# Shaping a minibinder against a bacterial phosphatase

A tryptophan on a helix was the most distinctive residue of this site on bacterial D,D-heptose 1,7-bisphosphate phosphatase, a surface that also held acidic side chains and a β-strand. All structures were computed, and the effect of each sequence change was predicted rather than measured.

Target: MRKAIFLDRDGTLNIDHGYVHEIDQFEFIAGSIEALRQLKQMGYLLILVTNQSGIARGYFSEEQFLQLTEWMDWSLADRGVDLDGIYYCPHHIDGKGEYKQECDCRKPKPGMLLQAIKELDIDPIKSIMIGDKTEDILAGKSANIATTVLVRTGKPITPEGKKLANYVVDSITELPKLLNRLKN

Starting 70-residue binder: MPKRESWALVRVRFRDPDGERRDESYRAYEAEQRGNRALLLTVDGERLEVEPRDGERLEAEVRPFVHAPR

A model of the two together, with the target as the first chain:
Amino acid sequence: MRKAIFLDRDGTLNIDHGYVHEIDQFEFIAGSIEALRQLKQMGYLLILVTNQSGIARGYFSEEQFLQLTEWMDWSLADRGVDLDGIYYCPHHIDGKGEYKQECDCRKPKPGMLLQAIKELDIDPIKSIMIGDKTEDILAGKSANIATTVLVRTGKPITPEGKKLANYVVDSITELPKLLNRLKN
Amino acid sequence: MPKRESWALVRVRFRDPDGERRDESYRAYEAEQRGNRALLLTVDGERLEVEPRDGERLEAEVRPFVHAPR
Repeated sequence: MRKAIFLDRDGTLNIDHGYVHEIDQFEFIAGSIEALRQLKQMGYLLILVTNQSGIARGYFSEEQFLQLTEWMDWSLADRGVDLDGIYYCPHHIDGKGEYKQECDCRKPKPGMLLQAIKELDIDPIKSIMIGDKTEDILAGKSANIATTVLVRTGKPITPEGKKLANYVVDSITELPKLLNRLKN
Repeated sequence: MPKRESWALVRVRFRDPDGERRDESYRAYEAEQRGNRALLLTVDGERLEVEPRDGERLEAEVRPFVHAPR
């Protein structure tokens, strides 16, 4: 079984400008790519797990999301970072057409994490969930991820989120150092 | 045709003798490396064999995307 970093996209990897769906809207958070490179060097799989309700709401298409995601994947690869999995949820109860639904994949539900765990043979006990919202922490806990981390680079941290998360850091850039301190 | 529960964005990376990288992406339900080529079942149902150009070698396949309709 492999150890993994499950990470959110908006507010954790890239700046959350709201419904980011085009390349010119996508801005990596400073230092995030180097942090991901260090985490790979430490032996972690990198698994992106993202809610994309903009698809359900009709603000952009699933195809636009996938094209942006392909660009992001290539951009990371050009900088020496290969993601090991990308999981997204296009659903929302307030959505349109085929995307209007309650599902098991939309965080805080654990469906995307559980699927990655099964498909990639991940050990949740050795793994981390990092994100900017309480829903990220809850999804991680529901998937039995041992370590949950909130970042301050996205939505404001709530008192509930702070109580639930194992750690709070200013940015994903602090995660490699945090994990080195936790290593026995 | 029923949509599968998951599929992958598969990166097929080739490198030529000069060290130049060539990457291609595919949306596939299945991906397998066989020697110096990739065998894919694309989301359109096509069985595709992705071959190197002259002198290229296949280096890496990319991580699965998951389309998670539930």

Each step made substitutions in the baseline, the best binder so far, and only improvements were carried forward.

## 1. R63F, F65P

On binder strand 5, Arg63 salt-bridged target Asp84 and hydrogen-bonded to Leu83's backbone, while Phe65 grazed target Ile86. With both substitutions applied, predicted binding was reduced. No reliable pose emerged. Proline lacks a backbone NH and may have disrupted the strand.

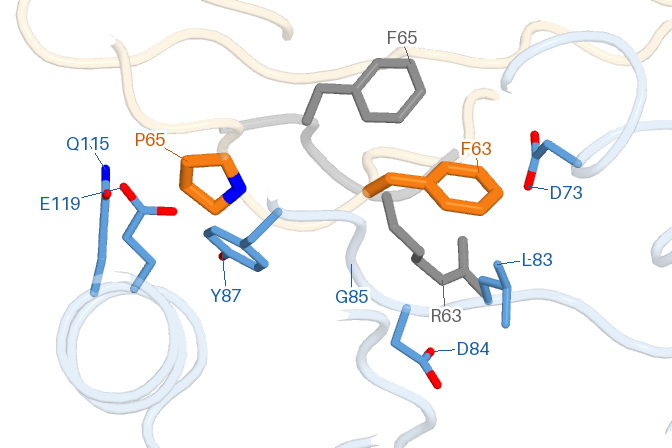
R63F and F65P near target Asp84 and Tyr87, with old side chains gray, new ones orange and target residues blue. Only one of the repeated predictions is pictured each time, with dashes for its possible hydrogen bonds; some don't hold up in repeat predictions, and the text doesn't count them.

## 2. R11I, R21G, R63F

These arginines, on strands 1, 2 and 5, paired with target Asp73, Asp78 and Asp84 respectively. Replacing them seemed unfavorable to modelled binding. The binder could not be placed confidently, perhaps because too much complementary charge had gone.

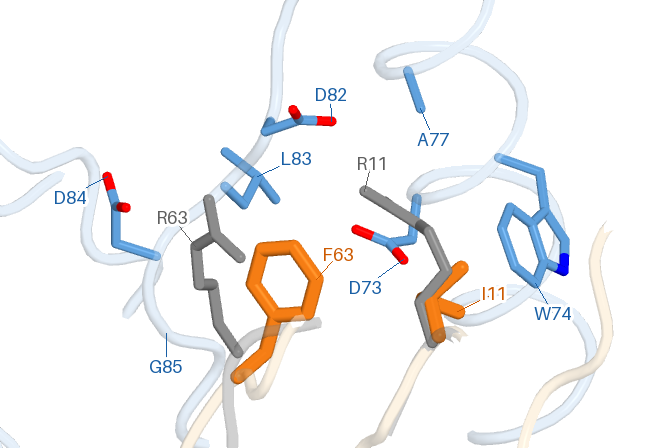
R63F and R11I, overlaid on the earlier pose near target Asp73, Trp74 and Asp84.

## 3. E5P, R70K

In the binder's loops, Glu5 had no lasting contact and Arg70 brushed target His91 and Gln115. Predicted affinity stayed about where it was. Both replacements only skimmed the target, which probably explained the indifference.

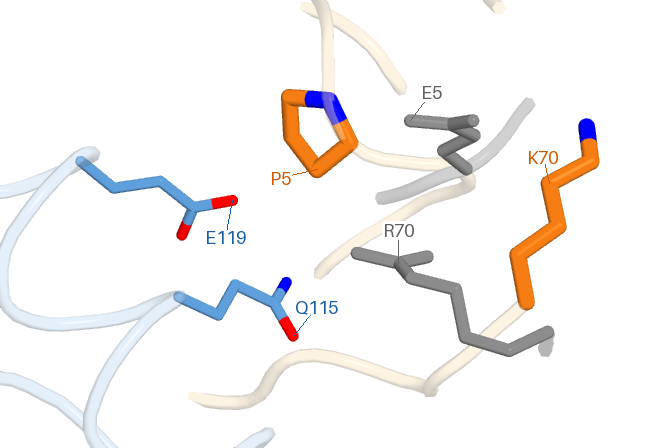
R70K and E5P near target Gln115 and Glu119, with the old binder superimposed on the new pose.

## 4. K3Q, L9R, R13F

Binder loop residue Lys3 had no steady partner; on strand 1, Leu9 lay against target Glu70 and Arg13 paired with target Asp82. Against the baseline, the variant ranked lower for predicted binding. Its pose was uncertain, so contacts offered no explanation.

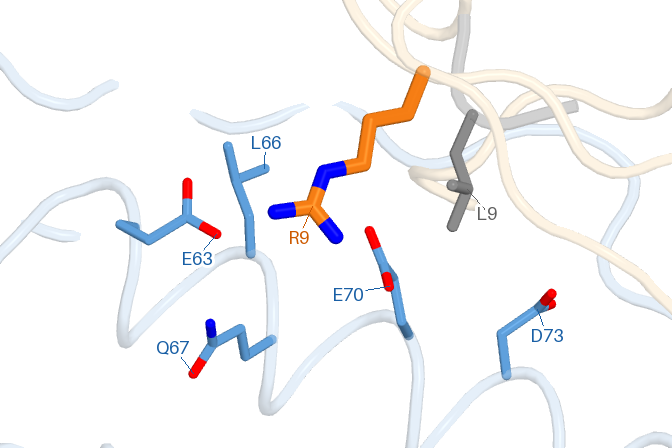
L9R, overlaid on the earlier pose near target Leu66, Glu70 and Asp73.

## 5. R63F, R70S

Binder Arg63 held target Leu83 and Asp84, whereas terminal Arg70 made only glancing contacts. With these substitutions, computed binding was roughly maintained. Neither replacement engaged the target, though binder Pro69 reached target Cys105. Arg63 thus looked dispensable, casting suspicion on the other substitutions in steps 1 and 2.

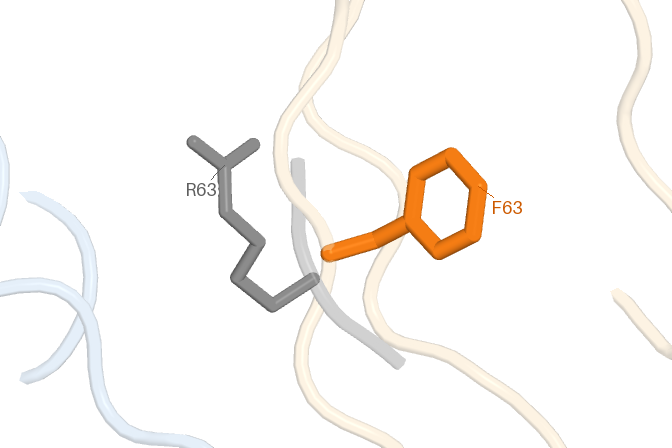
R63F, with the old binder superimposed on the new pose and no target residue close enough to draw.

## 6. R11W, P69L, R70K

Binder Arg11 contacted target Asp73 and Trp74, while Pro69 and, faintly, Arg70 touched target His91. The combination appeared unfavorable to predicted binding. No dependable pose resulted. Since R70K had been tolerated earlier, losing Arg11's charge or Pro69's rigidity was the likelier cause.

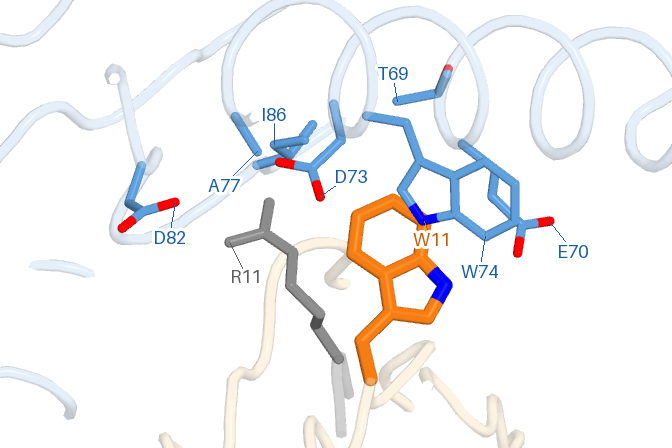
R11W near target Asp73, Trp74 and Asp82.

## 7. R27F, P64T, H67Y

Arg27, on binder strand 2, paired with target Glu63; on strand 5, Pro64 and His67 grazed target Asp84 and Tyr88 respectively. Predicted affinity rose sharply, and this variant became the baseline.

The pose shifted. Binder Tyr67 formed backbone hydrogen bonds with target Ile86 and Tyr88 and nestled against Tyr87, Cys105 and Gln115. Binder Thr64 hydrogen-bonded to target Leu83's backbone, and Phe27 covered target Leu66 and Glu70. Removing proline may have helped strand 5 pair with the target's strand, but no substitution was tested alone.

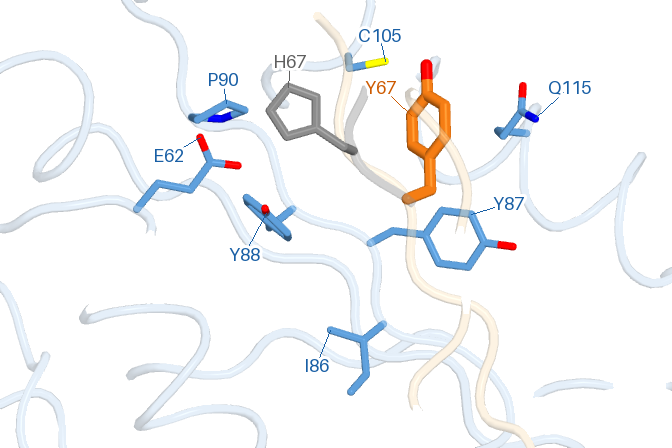
H67Y near target Ile86, Tyr87 and Tyr88.

## 8. T64A, P69F

Binder Thr64 lay along target Leu83 to Ile86, and Pro69 now sat against target Cys89, Pro90, His91 and Cys105. The variant ranked far below the baseline for predicted binding. Ala64 lost threonine's hydrogen bond and some packing, while Phe69 shifted toward target Gly111 and Met112. Either change could have spoiled the fit.

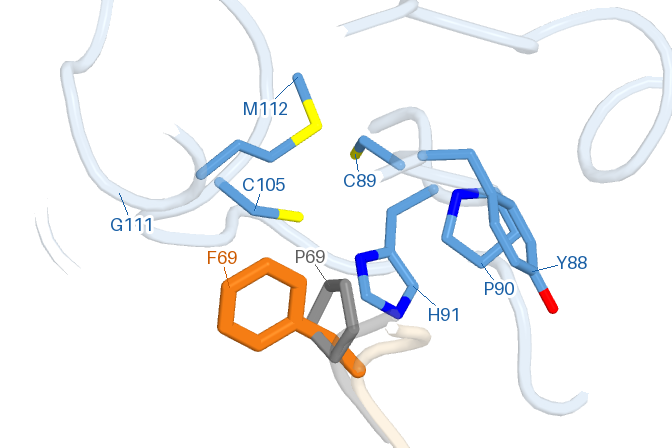
P69F near target His91, Cys105 and Met112.

## 9. V66I, A68E

Val66, on binder strand 5, skimmed target Ile86 and Tyr88; Ala68, in the following loop, rested on that tyrosine. With both replaced, expected binding was greatly reduced. Ile66 packed against target Tyr88, but Glu68 approached target Glu62, and binder Met1 lost its contacts. Repulsion between the glutamates plausibly contributed.

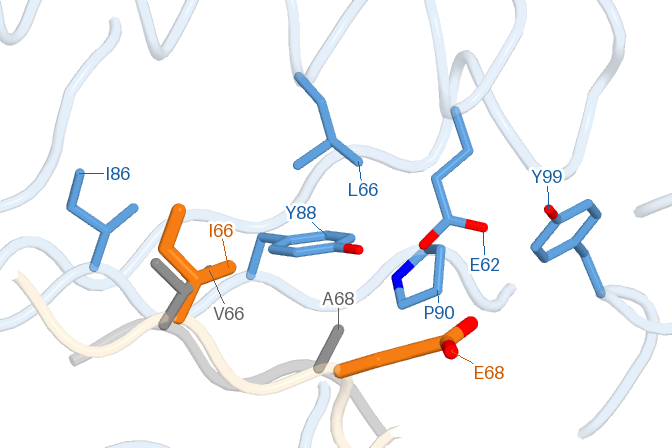
A68E and V66I near target Glu62, Ile86 and Tyr88.

## 10. R11Y, F27Y, P69D

Binder Arg11 bridged target Asp73 and Asp82, Phe27 covered target Leu66 and Glu70, and Pro69 fitted beside target Pro90. These substitutions seemed strongly unfavorable to modelled binding. All three new residues made hydrogen bonds, but the salt bridges vanished, as did packing against target Cys89 and Pro90. Those losses probably outweighed the gains.

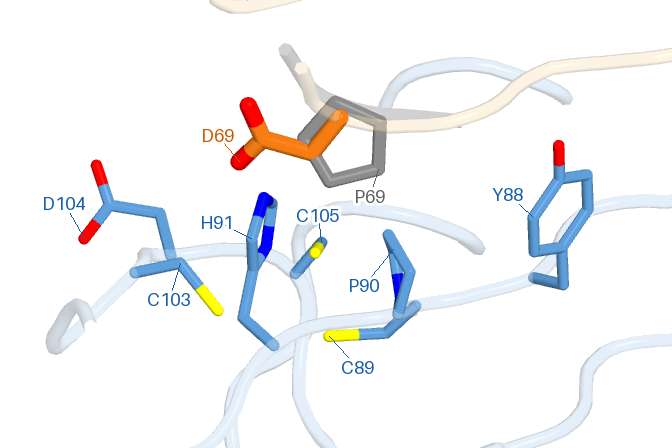
P69D near target Pro90, His91 and Asp104.

## 11. R21Q, R63S, P69D

Binder Arg21 and Arg63 now scarcely reached the target, unlike the well-packed Pro69. Predicted affinity fell steeply. Gln21 and Ser63 contributed little contact, and Asp69 again missed target Cys89 and Pro90. The repetition suggested that a carboxylate suited this patch less than a nonpolar ring.

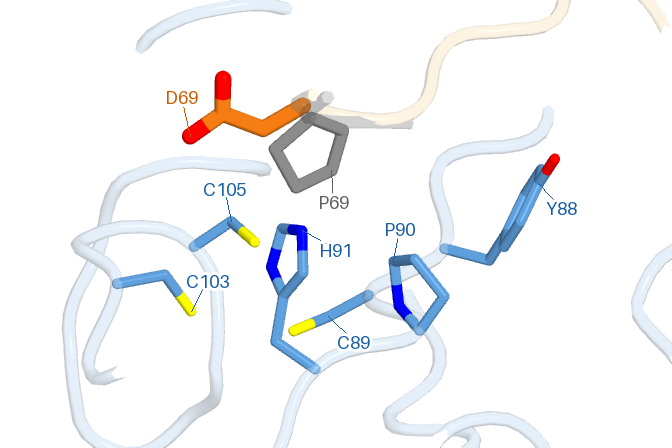
P69D near target Cys89, His91 and Cys105.

## 12. A8Y, F65R

Ala8, on binder strand 1, had no stable contact. Phe65 paired through its backbone with target Asp84 and Ile86 and leaned on Leu120. The variant ranked higher for predicted binding and became the baseline.

Arg65 kept the pairing and added a salt bridge to target Glu119. That was the likelier source of the gain, although Tyr8, which had no steady target contact, could have acted indirectly.

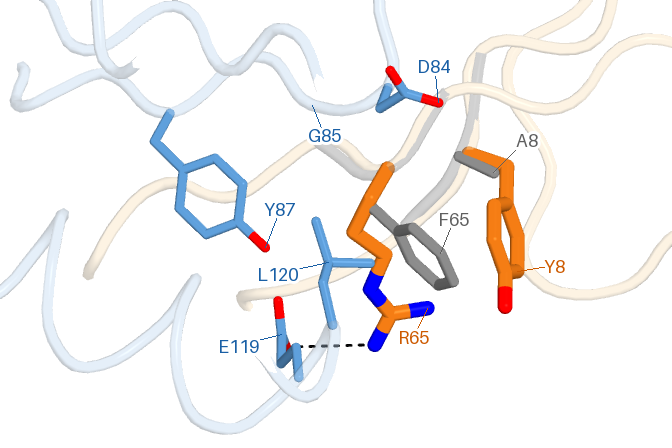
F65R and A8Y with target Asp84, Glu119 and Leu120.

## 13. D23Y, Y67F

Asp23, on binder strand 2, touched target Trp74, and Tyr67 lay against target Tyr87, Cys105 and Gln115. With these substitutions, predicted binding was essentially maintained. Both replacements preserved those contacts, suggesting that Tyr67's hydroxyl mattered little.

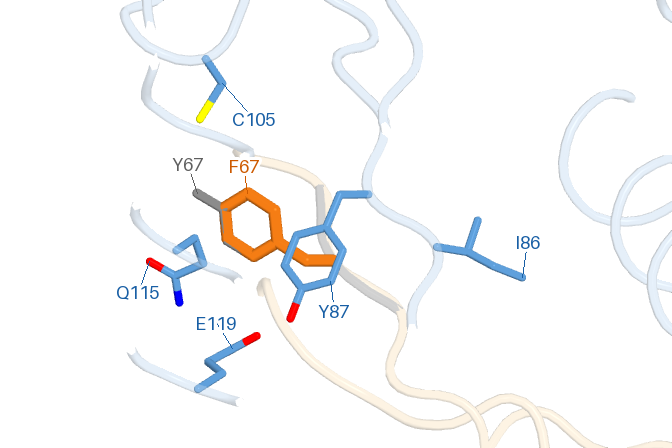
Y67F near target Tyr87, Cys105 and Gln115.

## 14. L9V, V62Y

Binder Leu9 packed against target Glu70 and Asp73, and Val62, on strand 5, against target Asp82. The pair appeared unfavorable to computed binding. Both positions retained only faint contact; perhaps Val9 was too short and Tyr62 too bulky to settle.

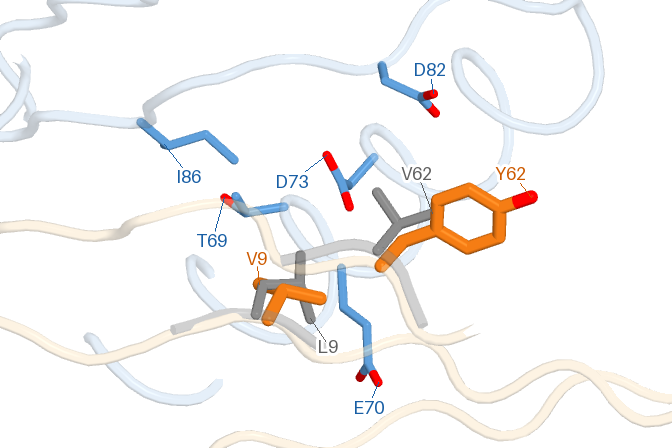
L9V and V62Y near target Glu70, Asp73 and Asp82.

## 15. Y67I, A68R, P69A

These consecutive binder residues covered target Tyr87 through His91, plus Cys105 and Gln115. Modelled affinity fell sharply. Ile67 kept the backbone pairing but lost target Cys105 and Gln115, and Ala69 let go of target Cys89 through His91. Arg68's new salt bridges to target Glu62 and Glu98 apparently could not compensate.

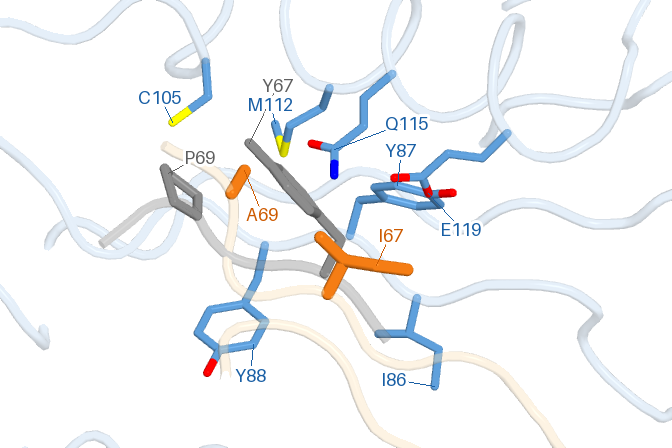
P69A and Y67I near target Tyr87, Cys105 and Gln115.

## 16. M1V, F27Y

The binder's terminal Met1 touched target Glu62, Glu63 and Leu66, sharing that leucine with binder Phe27. The variant ranked about level with the baseline for predicted binding. Val1 lost the leucine while Tyr27 kept it, so either aromatic ring seemed adequate.

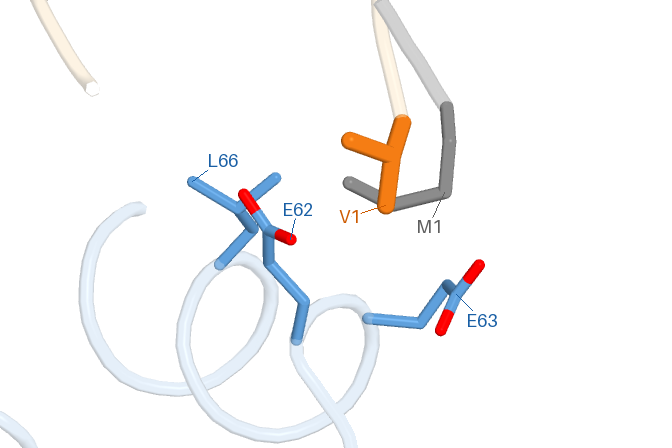
M1V near target Glu62, Glu63 and Leu66.

## 17. L9I, Y67F, A68P

Binder Leu9 met target Glu70 and Asp73, Tyr67 paired with target Ile86 and Tyr88, and Ala68 rested on the latter. With these substitutions, predicted binding was greatly reduced. Ile9 stayed packed, but Phe67 lost its backbone bond to target Tyr88, Pro68 left that residue, and binder Arg11 lost its bridge to target Asp73. Because Y67F had been tolerated, distortion by proline was plausible, though L9I could have contributed.

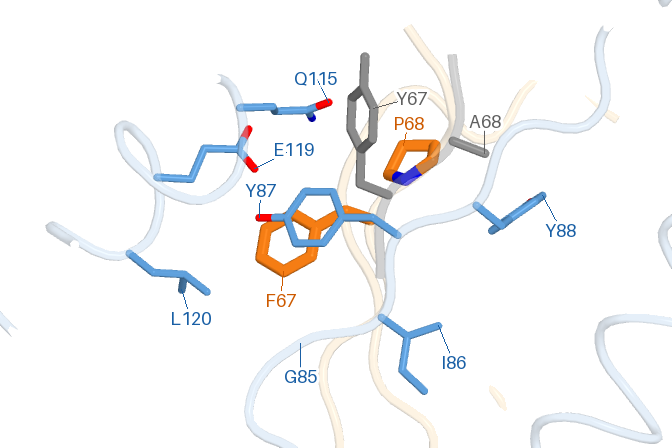
Y67F and A68P near target Ile86, Tyr87 and Tyr88.

## What the target wanted

The best design came from step 12, carried A8Y, R27F, P64T, F65R and H67Y, and ranked far above the start for predicted binding.

Final binder: MPKRESWYLVRVRFRDPDGERRDESYFAYEAEQRGNRALLLTVDGERLEVEPRDGERLEAEVRTRVYAPR

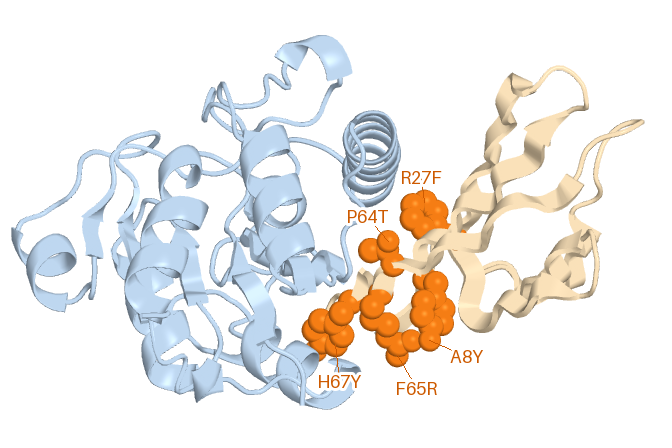
The final complex, with the target pale blue, the binder pale orange and substituted side chains as orange spheres.

The predictions favored a binder strand paired, through the backbone at positions 65 and 67, with target Asp84, Ile86 and Tyr88. Along that stretch they preferred a hydrogen-bonding threonine at 64, arginine at 65 facing target Glu119, an aromatic ring at 67, a small alanine at 68 and proline at 69 against the target's loops.

Elsewhere on the binder, they favored leucine at 9, arginine at 11 for target Asp73 and Asp82, an aromatic at 27 over target Leu66, and a compact valine at 62. They disfavored variants with proline at 65 or 68, an acid at 68 or 69, or no positive charge at 11. Since substitutions always came in groups, each preference remained an inference.